# Nanobody variants against a bacterial acylphosphatase

The target was a bacterial acylphosphatase, a small enzyme that hydrolyses acyl phosphates. The site combined several β-strands with a neighbouring helix and loop residues, and the binder was a nanobody (VHH).

Target sequence: MSEIRKRIVFYGRVQGVGFRYTAKYLAQSLQLTGWVKNEWDGTVTMEIQGREPMINKLLVGLNQGHFITIEGMDTEEIPLEKESSFTVR

Starting nanobody sequence: QLQLVESGGGLVQAGGSLRLSCTASGFTTLMGWFRQGPGKEREFVASIYSDGGITNYADSVKGRFTISRDNAKNTLYLQMNSLKSEDTAVYYCAASEKRRRGVGSDEELYDYWGKGTRVTVSS

Predicted starting complex, target first:
């Protein structure tokens, strides 16, 4: 199965709620690479790379976070990158 | 032009259940249900994104309604349980084909709208 890479902007109650660290733990367990960053406007941007079913599992897991409320998503498929880890920025 | 066709509306007793469907003529990034009750402004009910199946619900329907989609069939569903007379409305399917900045409850994100299906909840 080929890998894909997505850039996703998350809207809602997504900062100060453990979003970035939840994303890191899920990405590590699902063998996904990329990064996640809080933005100045209260949104969170993530780039995530791997097999699409695992990316979907990460998104489900994020939405199950106790304090996380995803109210909107802006998703774009982007070119693959050579990466070995998932980082919090 | 994307076309949306709703079905499944009808008359139901309070406490009952109904399932709405909406078939889209093509791929959608975001789909949602809105409703307009008698003498009221149209209001958000629920939304669902193609990625991850991420959903949102209006507070008035949380726990009673479930939104879902079948991406292979381009079909949106709304399972409505524990219906109340306050749920009486015309229900509209709405969709966006393209990337949208913002929250799924915002009507302005939706470019395409169905003609609506009427739901009447009797006491």
């Amino acid at each position: 199965m080929s890998e894909i890479r997505k850039r996703i902007v998350f809207y809602g109650r997504v900062q100060g709620v453990g979003f970035r660290y939840t994303a890191k733990y899920l990405a590590q367990s699902l063998q996904l690479t990329g990064w996640v960053k809080n933005e100045w406007d209260g949104t969170v941007t993530m780039e995530i790379q791997g097999r699409e079913p695992m990316i979907n599992k990460l998104l489900v897991g994020l939405n199950q976070g106790h304090f996380i409320t995803i109210e909107g998503m802006d998703t774009e498929e982007i070119p693959l990158e050579k990466e070995s880890s998932f980082t919090v920025r | 032009q994307l076309q949306l066709v709703e079905s499944g509306g009808g008359l139901v007793q309070a406490g009952g259940s109904l399932r709405l469907s909406c078939t889209a003529s093509g791929f959608t990034t975001l789909m949602g249900w809105f409703r307009q009750g008698p003498g009221k402004e149209r209001e958000f009910v629920a939304s669902i994104y193609s990625d991850g199946g991420i959903t949102n619900y209006a507070d008035s329907v949380k726990g009673r309604f479930t939104i879902s989609r079948d991406n292979a069939k381009n079909t949106l569903y709304l399972q409505m349980n524990s219906l109340k007379s306050e749920d009486t409305a015309v229900y509209y399917c709405a969709a966006s084909e393209k990337r949208r900045r913002g929250v799924g409850s915002d009507e302005e994100l939706y470019d395409y709208w169905g003609k609506g299906t009427r739901v009447t909840v009797s006491s």

Nothing here rests on binding measurements; every structure and outcome is a prediction. Numbering is sequential along each chain and follows no antibody scheme.

In the starting model, binder Tyr49 lay against target Gly72 and Met73, and binder Ile54 against target Leu59, Asn63, Ile70 and Met73. Binder Asn56 and Gly104 hydrogen-bonded to the target backbone at Ile70 and Glu71, respectively. Salt bridges joined binder Asp51 to target Lys6, and binder Arg99 to target Asp74 and Glu76. Each candidate was made from, and compared with, the best design up to that point, called the parent sequence.

## 1. D51E and V103Y

With D51E and V103Y, predicted binding improved relative to the starting sequence. Binder Glu51 kept the salt bridge to target Lys6 and stayed near the like-charged Glu52, but traded contact with Thr75 for packing against Leu59 in the helix. Binder Tyr103 touched target Glu71, as valine had, and its larger ring also reached Tyr11.

Nearby, binder Gly53 gained a backbone hydrogen bond to target Asn63, while binder Ile54 lost contact with Leu59. Neither change could be credited alone, and both were carried forward.

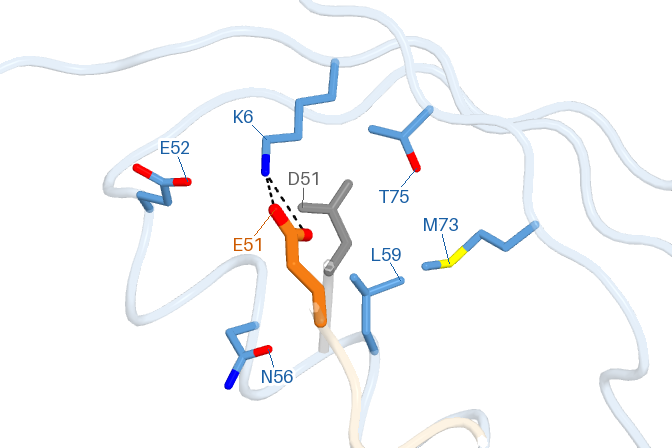
D51E, with the old side chain in gray, the new one in orange, and target residues including Lys6, Glu52, Leu59 and Thr75 in blue. Here and below, any dashes link polar atoms that lie close in one sampled model; the text goes by what most predictions agree on, which may be fewer bonds.

## 2. G104A

G104A gave what was predicted to be a better binder than the parent sequence. Alanine preserved the main-chain hydrogen bond with target Glu71, and binder Arg101 gained packing against target Asp74. Since alanine is less flexible than glycine, it may have steadied the loop along the target strand. The change was kept.

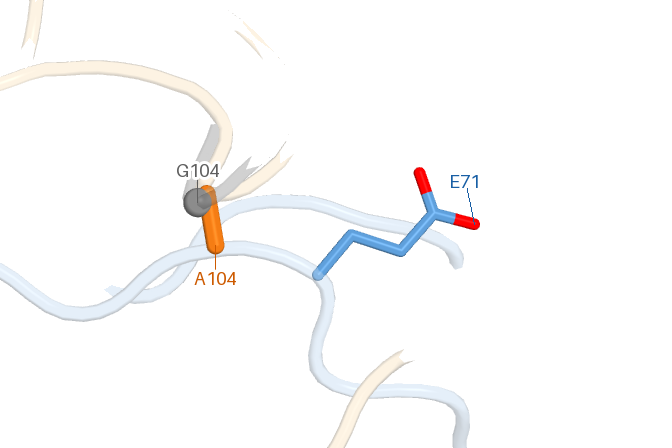
G104A beside target Glu71.

## 3. G53R and I54N

When G53R and I54N were introduced, modelled binding was greatly weakened. In the parent sequence, binder Gly53 hydrogen-bonded to target Asn63, and binder Ile54 sat among target Asn63, Ile70 and Met73. The candidate could not be placed reliably on the target. Added bulk at 53 or lost hydrophobic packing at 54 might have been responsible, and both changes were dropped.

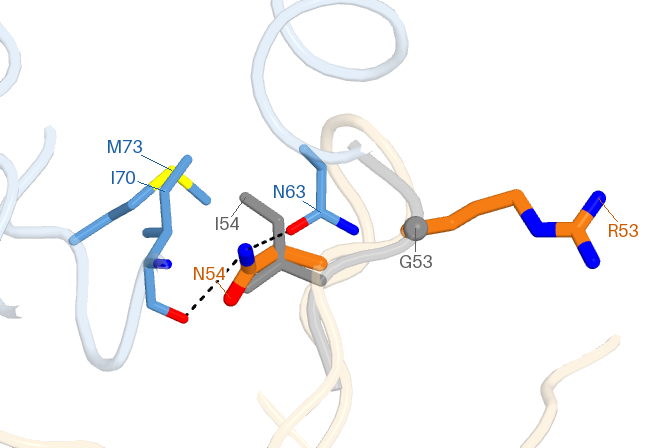
G53R and I54N with target Asn63, Ile70 and Met73.

## 4. R101Y

For R101Y, predicted binding deteriorated relative to the parent sequence. Binder Arg101 had made a salt bridge with target Asp74 and a hydrogen bond to Tyr11. Tyrosine still rested against Asp74 but made neither bond, suggesting that a neutral ring was a poor substitute for a positive charge beside this acid. Arginine stayed.

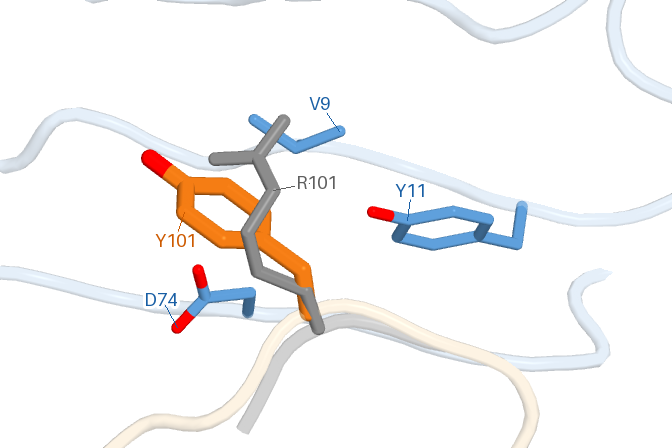
R101Y near target Val9, Tyr11 and Asp74.

## 5. I54Q

I54Q produced a far poorer predicted binder than the parent sequence. Glutamine touched the same target residues as isoleucine (Asn63, Ile70 and Met73) and added a hydrogen bond to the backbone of target Leu59, while binder Glu51 lost its Leu59 contact. The new bond probably did not repay the cost of placing a polar amide in a largely hydrophobic spot. The change was discarded.

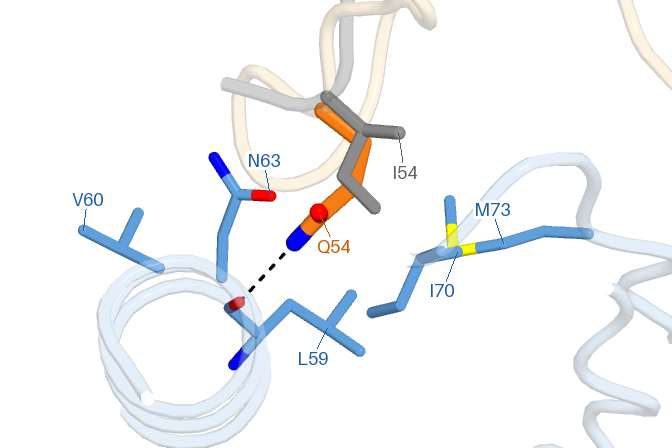
I54Q among target Leu59, Asn63, Ile70 and Met73.

## 6. N56M and R101Y

When N56M and R101Y were made together, computed binding fell sharply. At binder position 56, methionine still touched target Glu71 but lacked the amide that had hydrogen-bonded to the Ile70 backbone. Binder Tyr101 again kept only packing against target Asp74. Binder Glu51 also shifted from target Leu59 to Thr75, and binder Gly53 lost its bond to Asn63.

The drop exceeded that for R101Y alone, suggesting that N56M added a cost of its own. Neither change was kept.

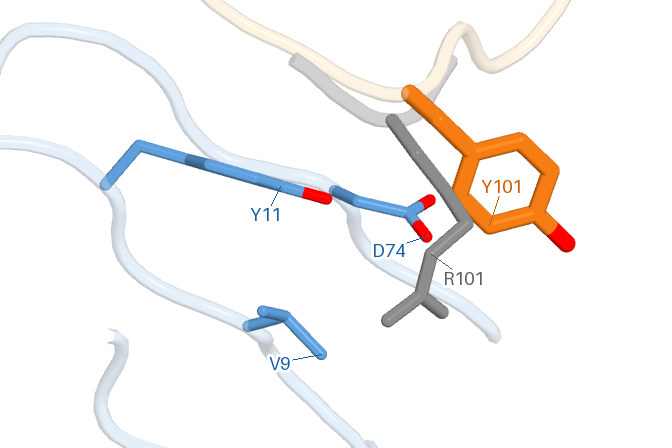
R101Y, one of this candidate's two changes, with target Val9, Tyr11 and Asp74.

## 7. R101I and Y103R

With R101I and Y103R, predicted binding declined. Binder Ile101 lay against target Val9 and Asp74, without arginine's salt bridge or its hydrogen bond to Tyr11. Binder Arg103 kept the contact with target Tyr11 and formed a salt bridge with Glu71. Moving the positive charge along the loop was apparently an unequal trade, though the two effects could not be separated. The parent sequence stood.

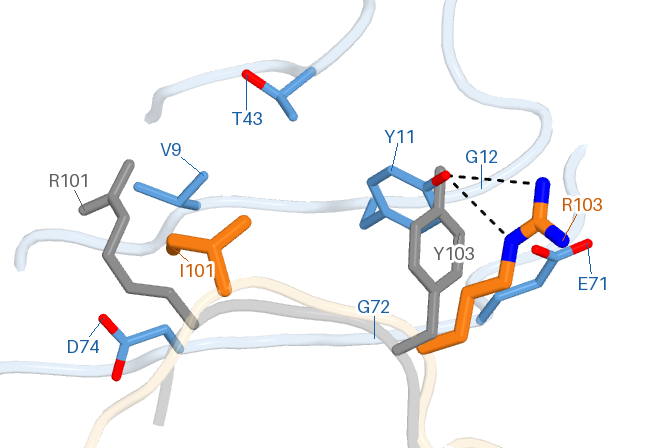
R101I and Y103R with target Val9, Tyr11, Glu71 and Asp74.

## 8. Y49G

The Y49G candidate was expected to bind far more poorly than the parent sequence. Binder Tyr49 had covered target Gly72 and Met73 and hydrogen-bonded to the Met73 backbone. With the side chain removed, no dependable bound arrangement emerged. A glycine in a target strand leaves a flat surface that suits an aromatic ring, so Tyr49 may have served as an anchor. It was retained.

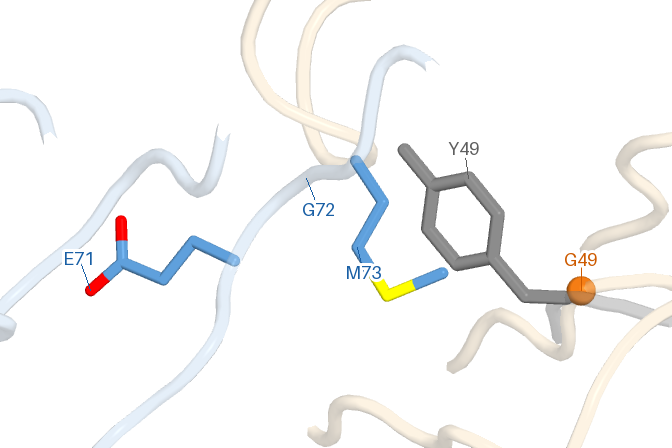
Y49G opposite target Glu71, Gly72 and Met73.

## 9. Y49S

When Y49S was introduced, predicted binding was severely weakened, and the nanobody's position on the target was again uncertain. Serine has a hydroxyl, but presumably lacked both the reach to bond to the target Met73 backbone and the surface to cover Gly72. The change was not adopted.

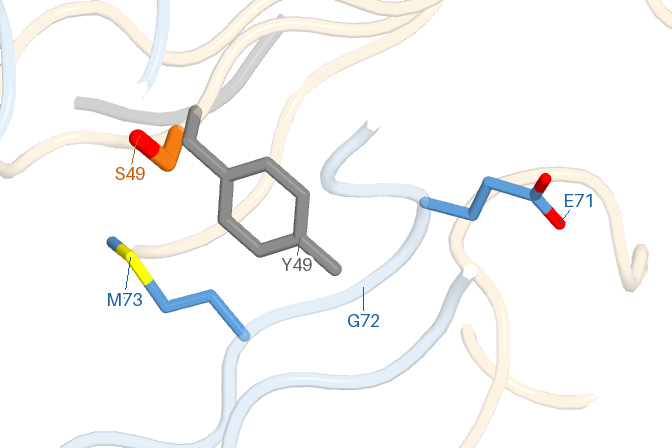
Y49S opposite target Glu71, Gly72 and Met73.

## 10. E51T

For E51T, modelled binding deteriorated relative to the parent sequence. Threonine touched target Met73 but gave up glutamate's salt bridge to Lys6 and its contact with Leu59. Binder Gly52 and Gly53 also lost their backbone hydrogen bonds to target Asn56 and Asn63. These losses seemed to outweigh any relief from removing a negative charge near target Glu52, and glutamate stayed.

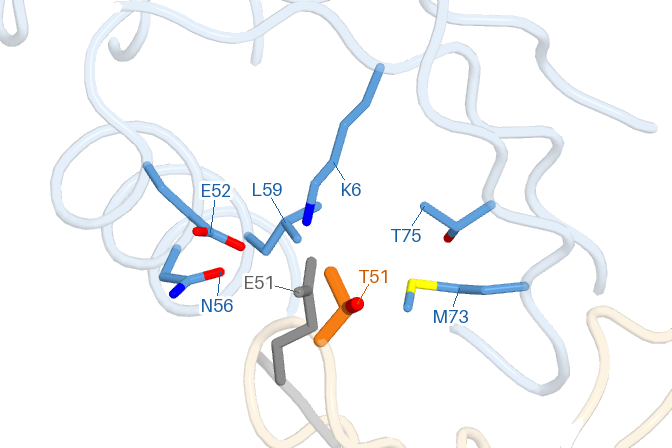
E51T with target Lys6, Glu52, Leu59 and Met73.

## 11. G52W

G52W gave a poorer predicted binder than the parent sequence. Where glycine had made a backbone hydrogen bond to target Asn56, tryptophan bonded to and lay against that residue and spread over Leu59, Met73 and Thr75. However, binder Glu51 lost contact with target Leu59, and binder Gly53 lost its bond to Asn63. The bulky ring may have displaced its own loop from the helix. Glycine was kept.

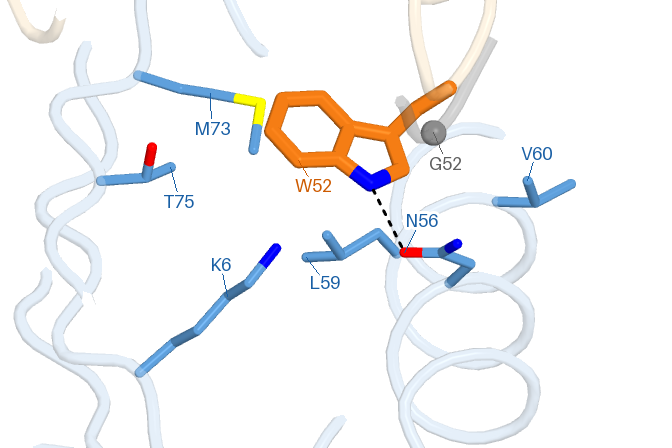
G52W with target Asn56, Leu59, Met73 and Thr75.

## 12. R99N and G102L

When R99N and G102L were introduced, computed binding was much weaker. Binder Asn99 exchanged arginine's salt bridges to target Asp74 and Glu76 for packing and a backbone hydrogen bond at Thr75, while still touching Asp74. Binder Leu102 only grazed target Gly72 and lost glycine's backbone hydrogen bond to Tyr11.

Binder Arg101 also lost its salt bridge to target Asp74, and binder Glu51 its contact with Leu59. The loop carrying the changes may have been distorted, but neither could be blamed alone. Both were dropped.

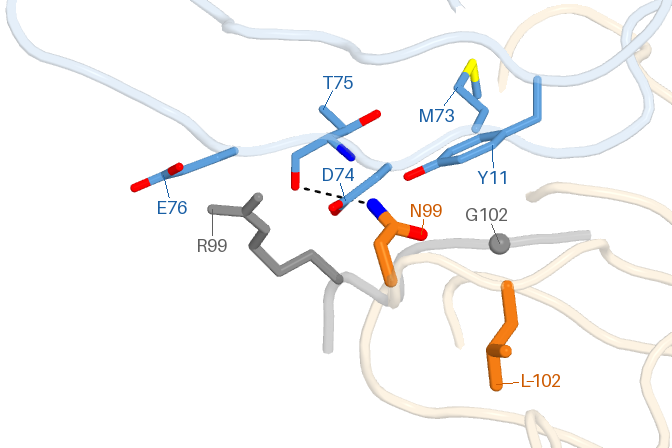
R99N and G102L with target Tyr11, Asp74, Thr75 and Glu76.

## 13. R99P

With R99P, predicted binding improved relative to the parent sequence. Proline sat against target Asp74 and Thr75, giving up the salt bridges to Asp74 and Glu76, and binder Glu51 lost contact with target Leu59. These contacts did not explain the gain. One possibility is that proline's constrained backbone held the loop in a suitable shape. The change was carried forward.

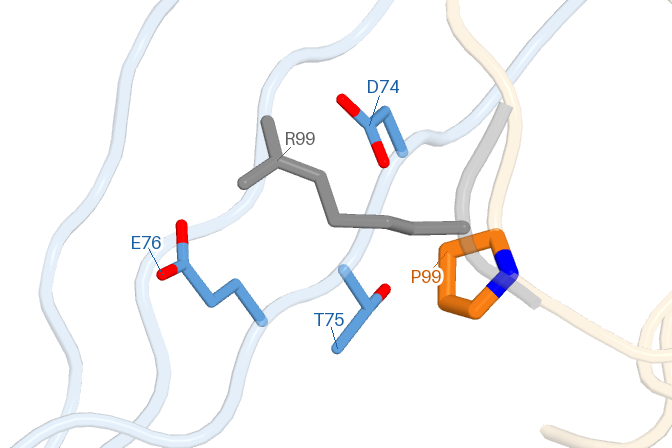
R99P beside target Asp74, Thr75 and Glu76.

## 14. T29Y

The T29Y candidate was expected to be a better binder than the parent sequence. Binder Thr29 had made no consistent contact with the target, whereas tyrosine leaned on target Thr75 and hydrogen-bonded to it. Binder Glu51 regained target Leu59, and binder Gly102 formed its backbone bond to target Tyr11. The longer side chain probably helped by extending the interface along the strand. It joined the parent sequence.

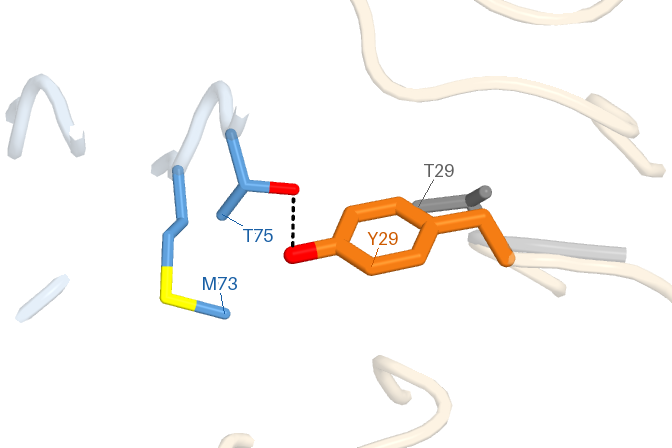
T29Y with target Met73 and Thr75.

## 15. R101V

When R101V was introduced, modelled binding was weakened. Valine still touched target Asp74 but could not form arginine's salt bridge, and binder Gly102 lost its bond to target Tyr11. As with tyrosine and isoleucine here, packing alone appeared not to replace the charge pair. The change was set aside.

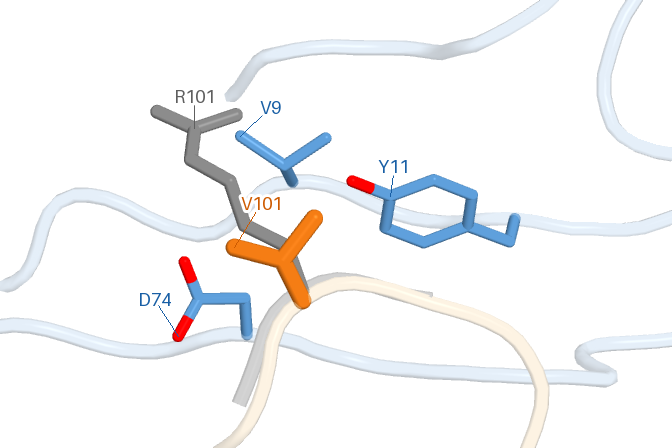
R101V near target Val9, Tyr11 and Asp74.

## 16. G102F

For G102F, predicted binding deteriorated greatly. Phenylalanine merely brushed target Tyr11 and Gly72, and glycine's backbone hydrogen bond to Tyr11 disappeared. Binder Arg101 lost its packing against target Asp74, although binder Tyr29 gained hydrogen bonds to the target backbone at Met73 and Thr75. Together with the Leu102 candidate, this suggested that the loop needed glycine's small size or backbone freedom. The change was not kept.

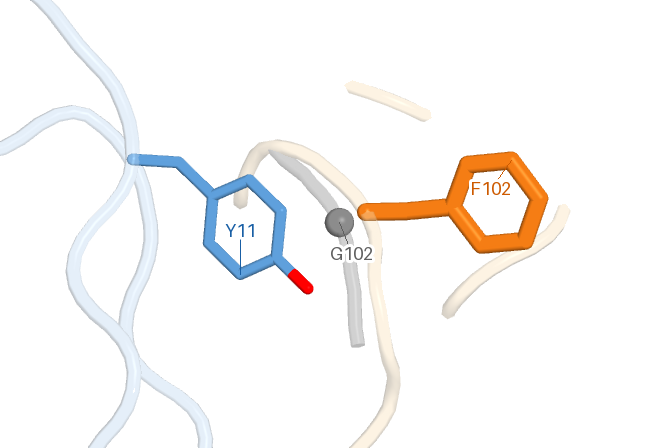
G102F beside target Tyr11.

## The top-ranked design and the target's preferences

Candidate 14 ranked highest, carrying T29Y, D51E, R99P, V103Y and G104A. It was predicted to bind far better than the starting nanobody, and its interface was modelled with confidence.

Final nanobody sequence: QLQLVESGGGLVQAGGSLRLSCTASGFTYLMGWFRQGPGKEREFVASIYSEGGITNYADSVKGRFTISRDNAKNTLYLQMNSLKSEDTAVYYCAASEKPRRGYASDEELYDYWGKGTRVTVSS

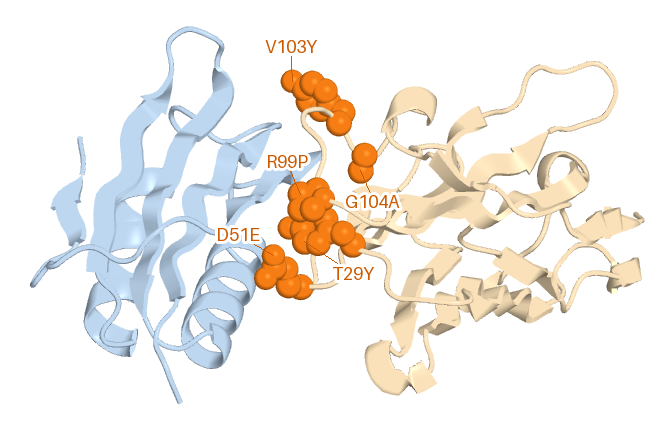
The whole final complex, with the target in pale blue, the binder in pale orange and the side chains that differ from the start as orange spheres.

The predictions favored a core of binder Tyr49, whose ring covered target Gly72 and Met73, and hydrophobic Ile54, set between the target's helix and strand. Around it they favored hydrogen bonds from binder Asn56 and Ala104 to the target backbone, and complementary charges: binder Glu51 facing target Lys6, and binder Arg101 facing target Asp74. Tyrosines at binder positions 29 and 103 extended contact to target Thr75 and Tyr11, though Tyr103 was never tested alone. Proline at 99 and alanine at 104 were preferred, possibly for stiffening their loop.

The predictions disfavored small residues at binder position 49, polar ones at 54, uncharged ones at 51 and 101, and bulk in place of Gly52 or Gly102. The case for keeping binder Gly53 and Asn56 came only from paired changes. Extra contacts were no guarantee of better predicted binding, particularly when neighbouring residues lost their own.